# Substitutions in a minibinder against dTDP-4-dehydrorhamnose 3,5-epimerase

Target, a bacterial dTDP-4-dehydrorhamnose 3,5-epimerase: MNVEETTISGVYRIHPRVHVDGRGEFWRAFCREQLGLLGIGFDVCQSNVSVNQHRHTLRGFHYQRPPSAEQKILTVVTGSVEVAIVDVRGDSATCGRHEIFRFDDGDRSSLLVAAGCATGFLTLADQTIVHYQMSDFYQPDAYTGFRFDDPQVGVRWSAEPAVISERDLELGPFVVSEP

Starting minibinder, 76 residues: MTREEFNKLSDEEQDERLSEEAKEDLAEQLSNAAKIFKAQSLRNGGDGKLSAKTEENMPKLRKLIAFDLVYGEEQA

The predicted pose of the binder on its target:
Amino acid sequence: MNVEETTISGVYRIHPRVHVDGRGEFWRAFCREQLGLLGIGFDVCQSNVSVNQHRHTLRGFHYQRPPSAEQKILTVVTGSVEVAIVDVRGDSATCGRHEIFRFDDGDRSSLLVAAGCATGFLTLADQTIVHYQMSDFYQPDAYTGFRFDDPQVGVRWSAEPAVISERDLELGPFVVSEP
Amino acid sequence: MTREEFNKLSDEEQDERLSEEAKEDLAEQLSNAAKIFKAQSLRNGGDGKLSAKTEENMPKLRKLIAFDLVYGEEQA
Repeated sequence: MNVEETTISGVYRIHPRVHVDGRGEFWRAFCREQLGLLGIGFDVCQSNVSVNQHRHTLRGFHYQRPPSAEQKILTVVTGSVEVAIVDVRGDSATCGRHEIFRFDDGDRSSLLVAAGCATGFLTLADQTIVHYQMSDFYQPDAYTGFRFDDPQVGVRWSAEPAVISERDLELGPFVVSEP
Repeated sequence: MTREEFNKLSDEEQDERLSEEAKEDLAEQLSNAAKIFKAQSLRNGGDGKLSAKTEENMPKLRKLIAFDLVYGEEQA
């Protein structure tokens, strides 16, 4: 797997080698040993899947606050998505920074997201499926987020959300997370 | 051959089993790994030079990637 830095500290884009034959595609989605040799510790605690039936479905922004140390690996299994990552960490050199990643259909790359970075995405196709690997368990008291349109963060989504949950609409403003 | 047997090969012997495309992929992955190690050093208050642990890991990382480039298709 080719592991590439992003502009946000502890966030990586992971490019697999994809094998193609008459049956379809095959690639390694996760290698603990390779990440460990890169100094990136990641133990999968839970895996999640979202099926996003409608184009322009928005989820986020979400993260778990300390003492939770939840990293994530996000993969677009099918469809297309625009992912925004926001650094919420008060002790980070990239605090308050965001980066936008586009995953078109057939893009087998994934994002490894550091603990204390928030994730949001907007789907760009119907029937978009996102797979998540989490390095910590869901903790309701730690689970939090902020609005997708927060003006301090300033993420410019390529379209307005057509589908968004009431919970995500009711999220508050961006607030820096203290360690 | 087994992964253990492959790991005993020299870098040149491993590379002989790689296509030119796979050699380029290996080189790119190692270049990105070096950038990651430099960034980790600087973040932790270092000077951006490779640590003793990083020097130990780079040969292991090379062998892991090379093995996957030779044998990864057979798993499919």

The target site comprises a helical patch (Glu33, Gln34, Leu37, Leu38), a strand surface (Asn2 to Glu5, Tyr12) and loop residues including Arg17, His19, Arg23, Phe26 and Arg28. The binder meets it mainly through helices 3 and 4.

All structures and binding outcomes here are predicted, not measured. Each trial modifies the reference, the best design so far, and all substitutions are in the binder.

## Trial 1. Lys60Arg + Leu61Ile + Asp68Asn + Ala76Met

Binder Lys60 and Leu61 lie against target Leu37, with Leu61 also reaching target Leu38. Binder Asp68 pairs with target Arg28, and the terminal Ala76 meets target Arg23 and Phe26.

The set is computed to be strongly unfavorable. Asn68 reduces the salt bridge to a hydrogen bond, Arg60 and Ile61 keep their partners, and Met76 adds target His19, Val20 and Asp21. The lost charge or isoleucine's poorer fit to a helix may contribute.

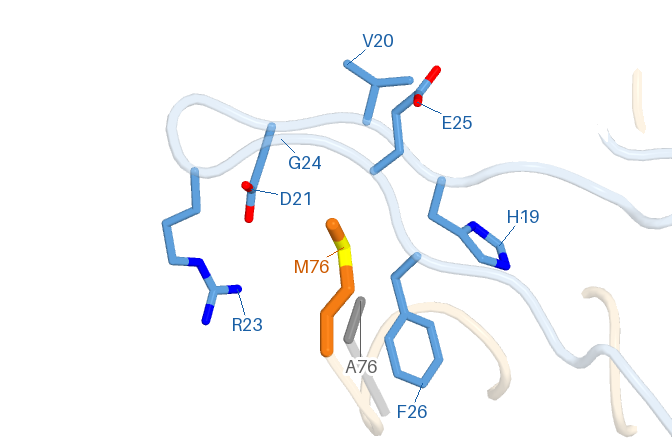
Ala76Met, with the old side chain gray, the new one orange, and target residues including His19, Asp21 and Phe26 blue. Throughout, dashed lines are the polar contacts of just the one model drawn; a bond that most other predictions lack is treated as absent in the text.

## Trial 2. Gln29Leu + Asn32Arg + Leu61Tyr + Ala76Leu

Binder Gln29 and Asn32 hydrogen-bond to target Gln34 and Asn2, respectively. Leu61 covers the target's leucine pair, and Ala76 rests on target Phe26.

The computed effect is strongly unfavorable. The binder cannot be placed reliably, so its new contacts are unknown. Lost hydrogen bonds or crowding by tyrosine are possible causes.

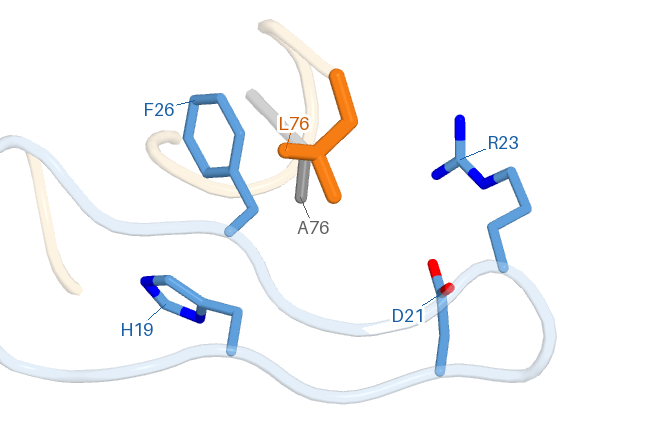
Ala76Leu with target His19, Asp21, Arg23 and Phe26.

## Trial 3. Arg3Asn + Leu61Thr

Arg3, in binder helix 1, forms a salt bridge with target Glu33, while Leu61 sits against target Leu37 and Leu38.

This pair is computed to be highly unfavorable. Asn3 finds no lasting partner, and Thr61 only grazes the leucines. Both shorter side chains probably lack the necessary reach, though their effects cannot be separated.

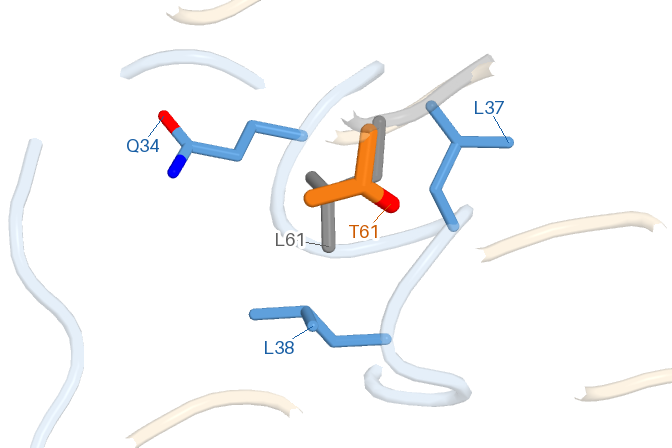
Leu61Thr with target Gln34, Leu37 and Leu38.

## Trial 4. Asp25Trp + Asn57Leu + Glu73Leu + Ala76Met

Binder Asp25 pairs with target Arg17, and Asn57 hydrogen-bonds to the backbone of target Leu37. Glu73 and Ala76 touch target His19 and Phe26, respectively.

Together these are computed to be strongly unfavorable. Trp25 and Met76 spread over more of the target, but the salt bridge and hydrogen bond disappear, and binder Leu61 loses target Leu38. Added nonpolar surface apparently cannot replace those interactions.

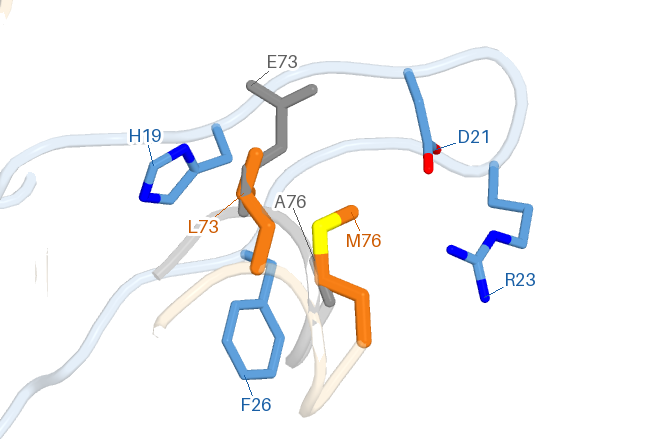
Ala76Met and Glu73Leu with target His19, Asp21, Arg23 and Phe26.

## Trial 5. Asn32Ile + Asn57Ile

Both binder asparagines make hydrogen bonds, Asn32 to target Asn2 and Asn57 to the backbone of target Leu37.

Replacing them is computed to be very unfavorable, and no dependable binding arrangement emerges. Isoleucine's side chain cannot hydrogen-bond, which suggests that at least one amide helps position the binder.

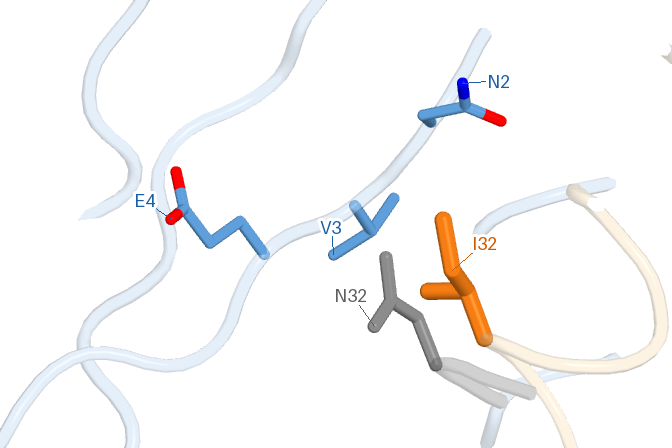
Asn32Ile with target Asn2, Val3 and Glu4.

## Trial 6. Ile36Leu + Glu73Asn

Binder Ile36 nestles among target Val3, Glu5 and Tyr12, and Glu73 leans on target His19.

The computed result is strongly unfavorable. Leu36 retains only Tyr12, and binder Leu61 loses target Leu38. Asn73 gains a hydrogen bond to His19, and binder Arg43 a salt bridge to Glu5, but the lost packing probably outweighs both.

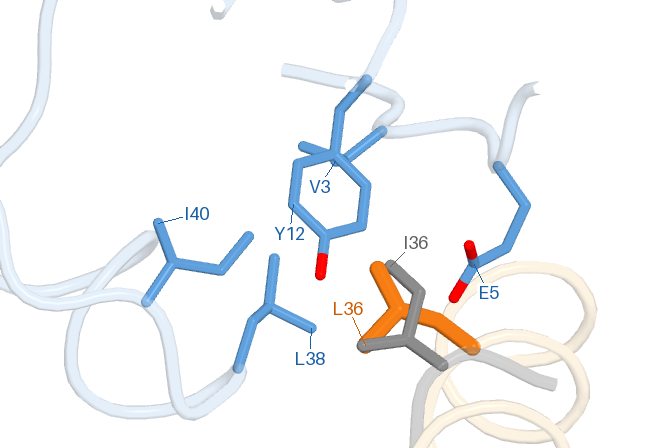
Ile36Leu with target Val3, Glu5, Tyr12 and Leu38.

## Trial 7. Gln29Ser + Ala76Tyr

Binder Gln29 spans target Met1, Asn2 and Gln34. Ala76 touches target Phe26, and its backbone hydrogen-bonds to target Arg23.

The pair is computed to be unfavorable. Ser29 keeps only Asn2, whereas Tyr76 preserves its contacts and adds target His19. Serine is probably too short to link the target's strand and helix.

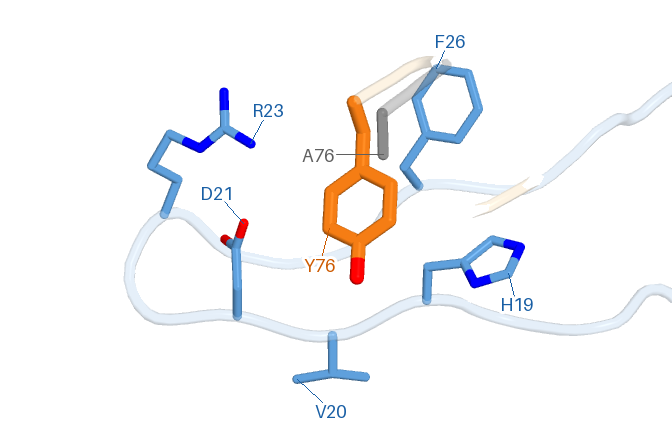
Ala76Tyr with target His19, Arg23 and Phe26.

## Trial 8. Glu21Asp + Asn32Asp

Binder Glu21 forms a salt bridge with target Arg17, and Asn32 a hydrogen bond with target Asn2.

These substitutions are computed to be highly unfavorable. Both interactions survive, but Asp32 places a negative charge beside target Glu4, making repulsion a plausible explanation.

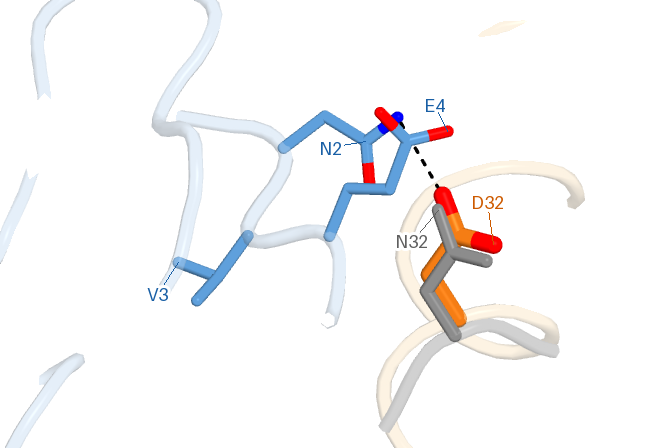
Asn32Asp with target Asn2, Val3 and Glu4.

## Trial 9. Asn32Gln + Ile36Phe

Both binder residues face the target's strands, Asn32 at target Asn2 and Ile36 at target Val3, Glu5 and Tyr12.

Enlarging them is computed to be strongly unfavorable. Phe36 additionally reaches target Leu38 and Ile40, but Gln32 makes no hydrogen bond to Asn2, and binder Glu21 loses its salt bridge. Although hydrogen bonds form elsewhere, the extra bulk may displace helix 3.

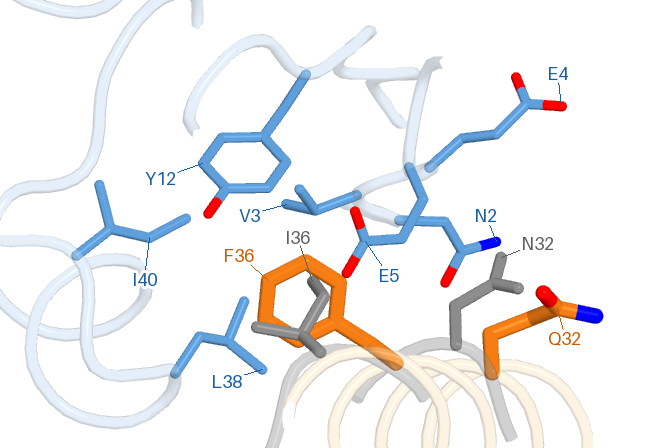
Ile36Phe and Asn32Gln with target Asn2, Val3, Glu5, Tyr12 and Leu38.

## Trial 10. Ala22Glu + Gly72Glu

Binder Ala22 and Gly72 make only glancing contact with target Arg17 and His19, respectively.

This pair is computed to be favorable and enters the reference. Glu22 remains peripheral. Glu72 lies against target His19 and Arg28, hydrogen-bonding to the first and forming a salt bridge with the second. A carboxylate suits this basic patch and probably explains the gain.

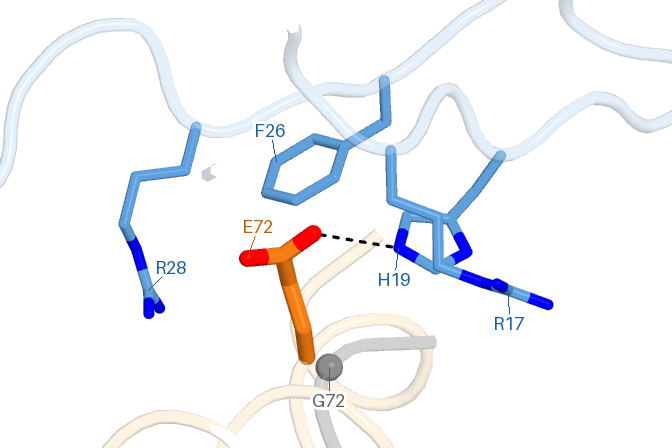
Gly72Glu with target Arg17, His19, Phe26 and Arg28.

## Trial 11. Glu22Ala + Glu73Lys

Binder Glu22 brushes target Arg17, and Glu73 rests on target His19.

The change is computed to be about neutral and is not retained. Ala22 and Lys73 make much the same contacts as before. Unless the two effects cancel, this points to Glu72 as the useful substitution of trial 10.

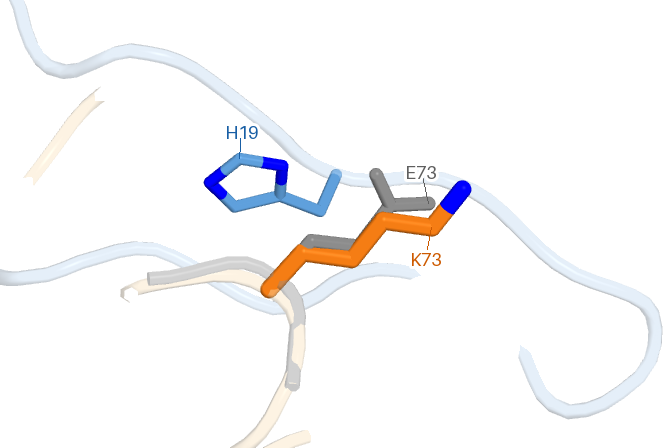
Glu73Lys with target His19.

## Trial 12. Leu42Ala + Pro59Lys + Asp68Asn + Glu73Lys

Binder Leu42 and Pro59 have no persistent target contact. Asp68 pairs with target Arg28, and Glu73 touches target His19.

The combination is computed to be favorable, and all four are carried forward. Ala42 and Lys59 stay off the interface, Asn68 hydrogen-bonds to Arg28, and Lys73 keeps His19. Binder Leu61 gains target Gln34, and binder Arg3 regains its initial salt bridge to target Glu33.

The contacts do not single out a cause. Removing proline may steady helix 4, and Asn68, also present in trial 1, may be easier to accommodate now that Glu72 supplies a charge for Arg28.

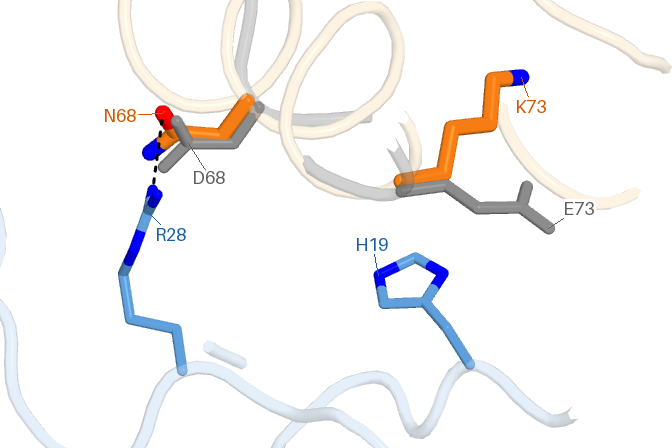
Asp68Asn and Glu73Lys with target His19 and Arg28.

## Trial 13. Asp25Phe + Lys35Asn + Ile36Leu + Leu64His

Binder Asp25 pairs with target Arg17, Lys35 skims target Glu5, Ile36 covers the strand surface, and Leu64 lies along target Glu33 and Gln34.

The computed outcome is strongly unfavorable, and the binder's placement is uncertain. The substitutions at positions 25 and 36 may repeat the losses of trials 4 and 6.

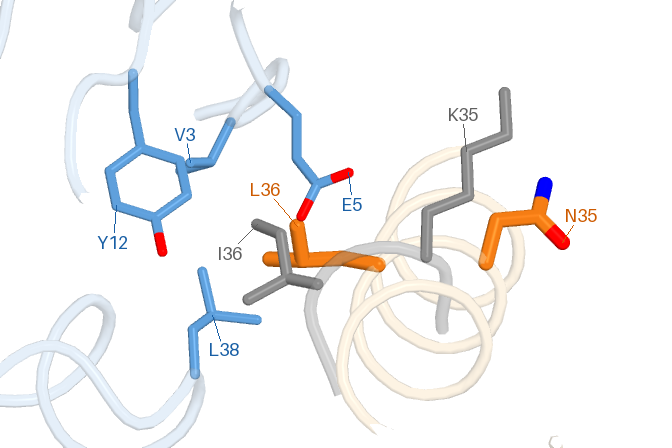
Ile36Leu and Lys35Asn with target Val3, Glu5, Tyr12 and Leu38.

## Trial 14. Glu28Val + Arg43Glu

Binder Glu28 and Arg43 hydrogen-bond to target Asn2 and Ser9, respectively.

The pair is computed to be roughly neutral, so the reference stands. Val28 hardly reaches Asn2, suggesting that this bond is dispensable. Glu43 still bonds to Ser9, whose hydroxyl can either donate or accept.

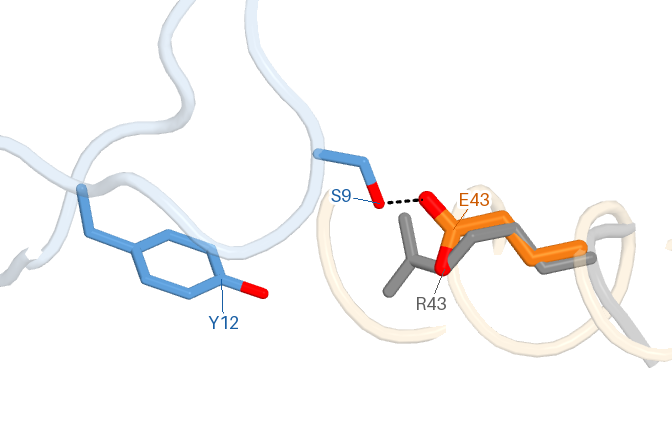
Arg43Glu with target Ser9 and Tyr12.

## Trial 15. Ala33Ile + Ile36Tyr

Binder Ala33 just reaches target Leu38, and Ile36 contacts target Val3, Glu5 and Tyr12.

These replacements are computed to be very unfavorable. Both new side chains engage Leu38, but Tyr36 leaves Val3 and Tyr12. Binder Gln29 and Gln40 lose their original hydrogen bonds, and binder Phe37 loses target Leu37. Crowding probably rearranges the interface at a cost that new polar contacts do not repay.

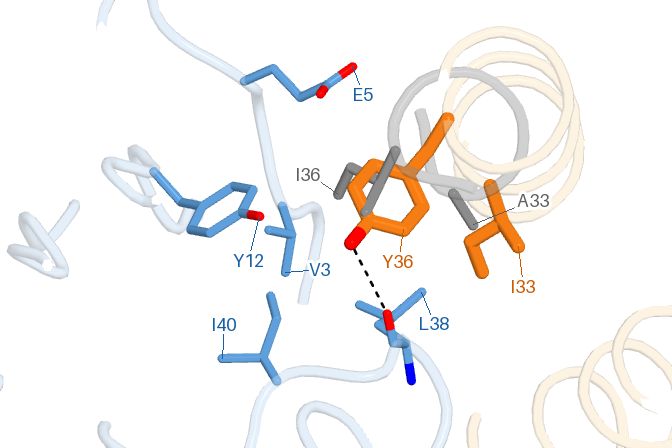
Ile36Tyr and Ala33Ile with target Val3, Glu5, Tyr12 and Leu38.

## Trial 16. Glu28Val + Lys53Glu

Binder Glu28 hydrogen-bonds to target Asn2, while Lys53 has no regular target partner.

Little difference is computed, and the reference is unchanged. Val28 again only grazes Asn2, and Glu53 stays off the interface, supporting a minor role for the Glu28 bond.

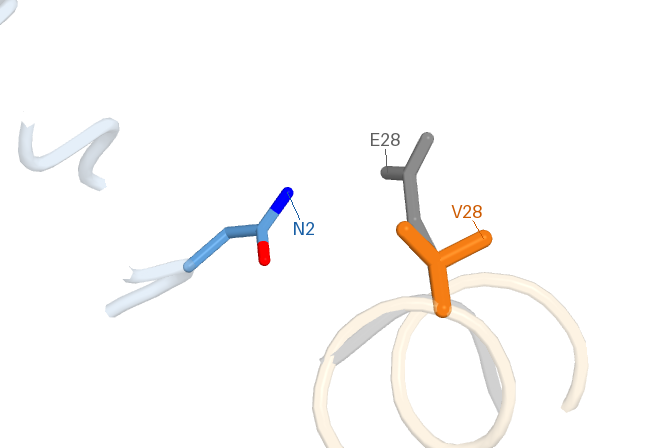
Glu28Val with target Asn2.

## Trial 17. Glu21Lys + Asp25Ser + Leu64Lys + Ala76Glu

Binder Glu21 and Asp25 both pair with target Arg17. Leu64 meets target Glu33 and Gln34, and Ala76 meets target Arg23 and Phe26.

The set is computed to be strongly unfavorable. Lys21 and Ser25 disengage, and Glu76 approaches the like charge of target Asp21. Binder Glu22, Lys64 and Glu76 form salt bridges with target Arg17, Glu33 and Arg23, respectively, but these apparently do not compensate.

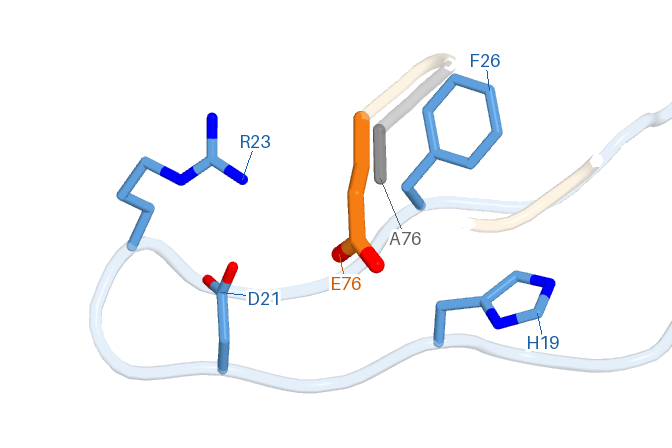
Ala76Glu with target His19, Asp21, Arg23 and Phe26.

## Final design and target preferences

The best design comes from trial 12 and is computed to be favorable relative to the start. It carries Ala22Glu + Leu42Ala + Pro59Lys + Asp68Asn + Gly72Glu + Glu73Lys.

Final sequence: MTREEFNKLSDEEQDERLSEEEKEDLAEQLSNAAKIFKAQSARNGGDGKLSAKTEENMKKLRKLIAFNLVYEKEQA

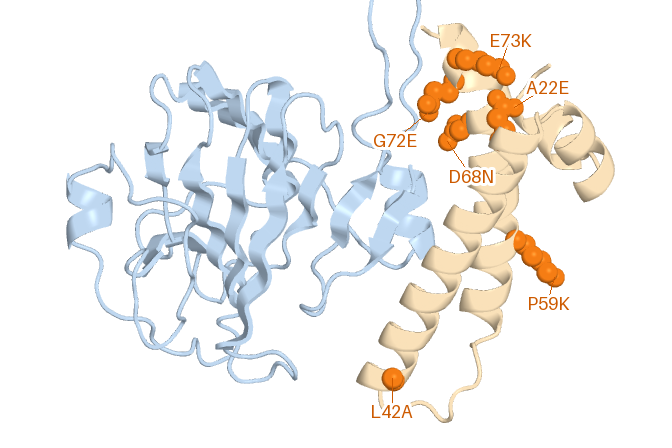
The final complex, with the target pale blue, the binder pale orange and side chains that differ from the start as orange spheres.

Because substitutions always come in groups, preferences at single positions are inferences. The predictions favor closely fitted hydrophobic residues: binder Ile36 on target Val3 and Tyr12, and binder Phe37 and Leu61 on target Leu37 and Leu38. Around these, they favor keeping the binder amides Gln29, Asn32, Gln40 and Asn57. The target's basic loop residues call for acids, with binder Glu21 and Asp25 at target Arg17 and binder Glu72 at target His19 and Arg28. Binder positions 22, 28, 43, 53 and 73 appear more tolerant.

The predictions disfavor reshaping binder position 36, shrinking 29 or 61, placing an acid near target Glu4, and trading the salt bridges to target Arg17 for hydrophobic bulk. No design with a larger residue at binder position 76 is predicted to improve, even when that residue touches more of the target.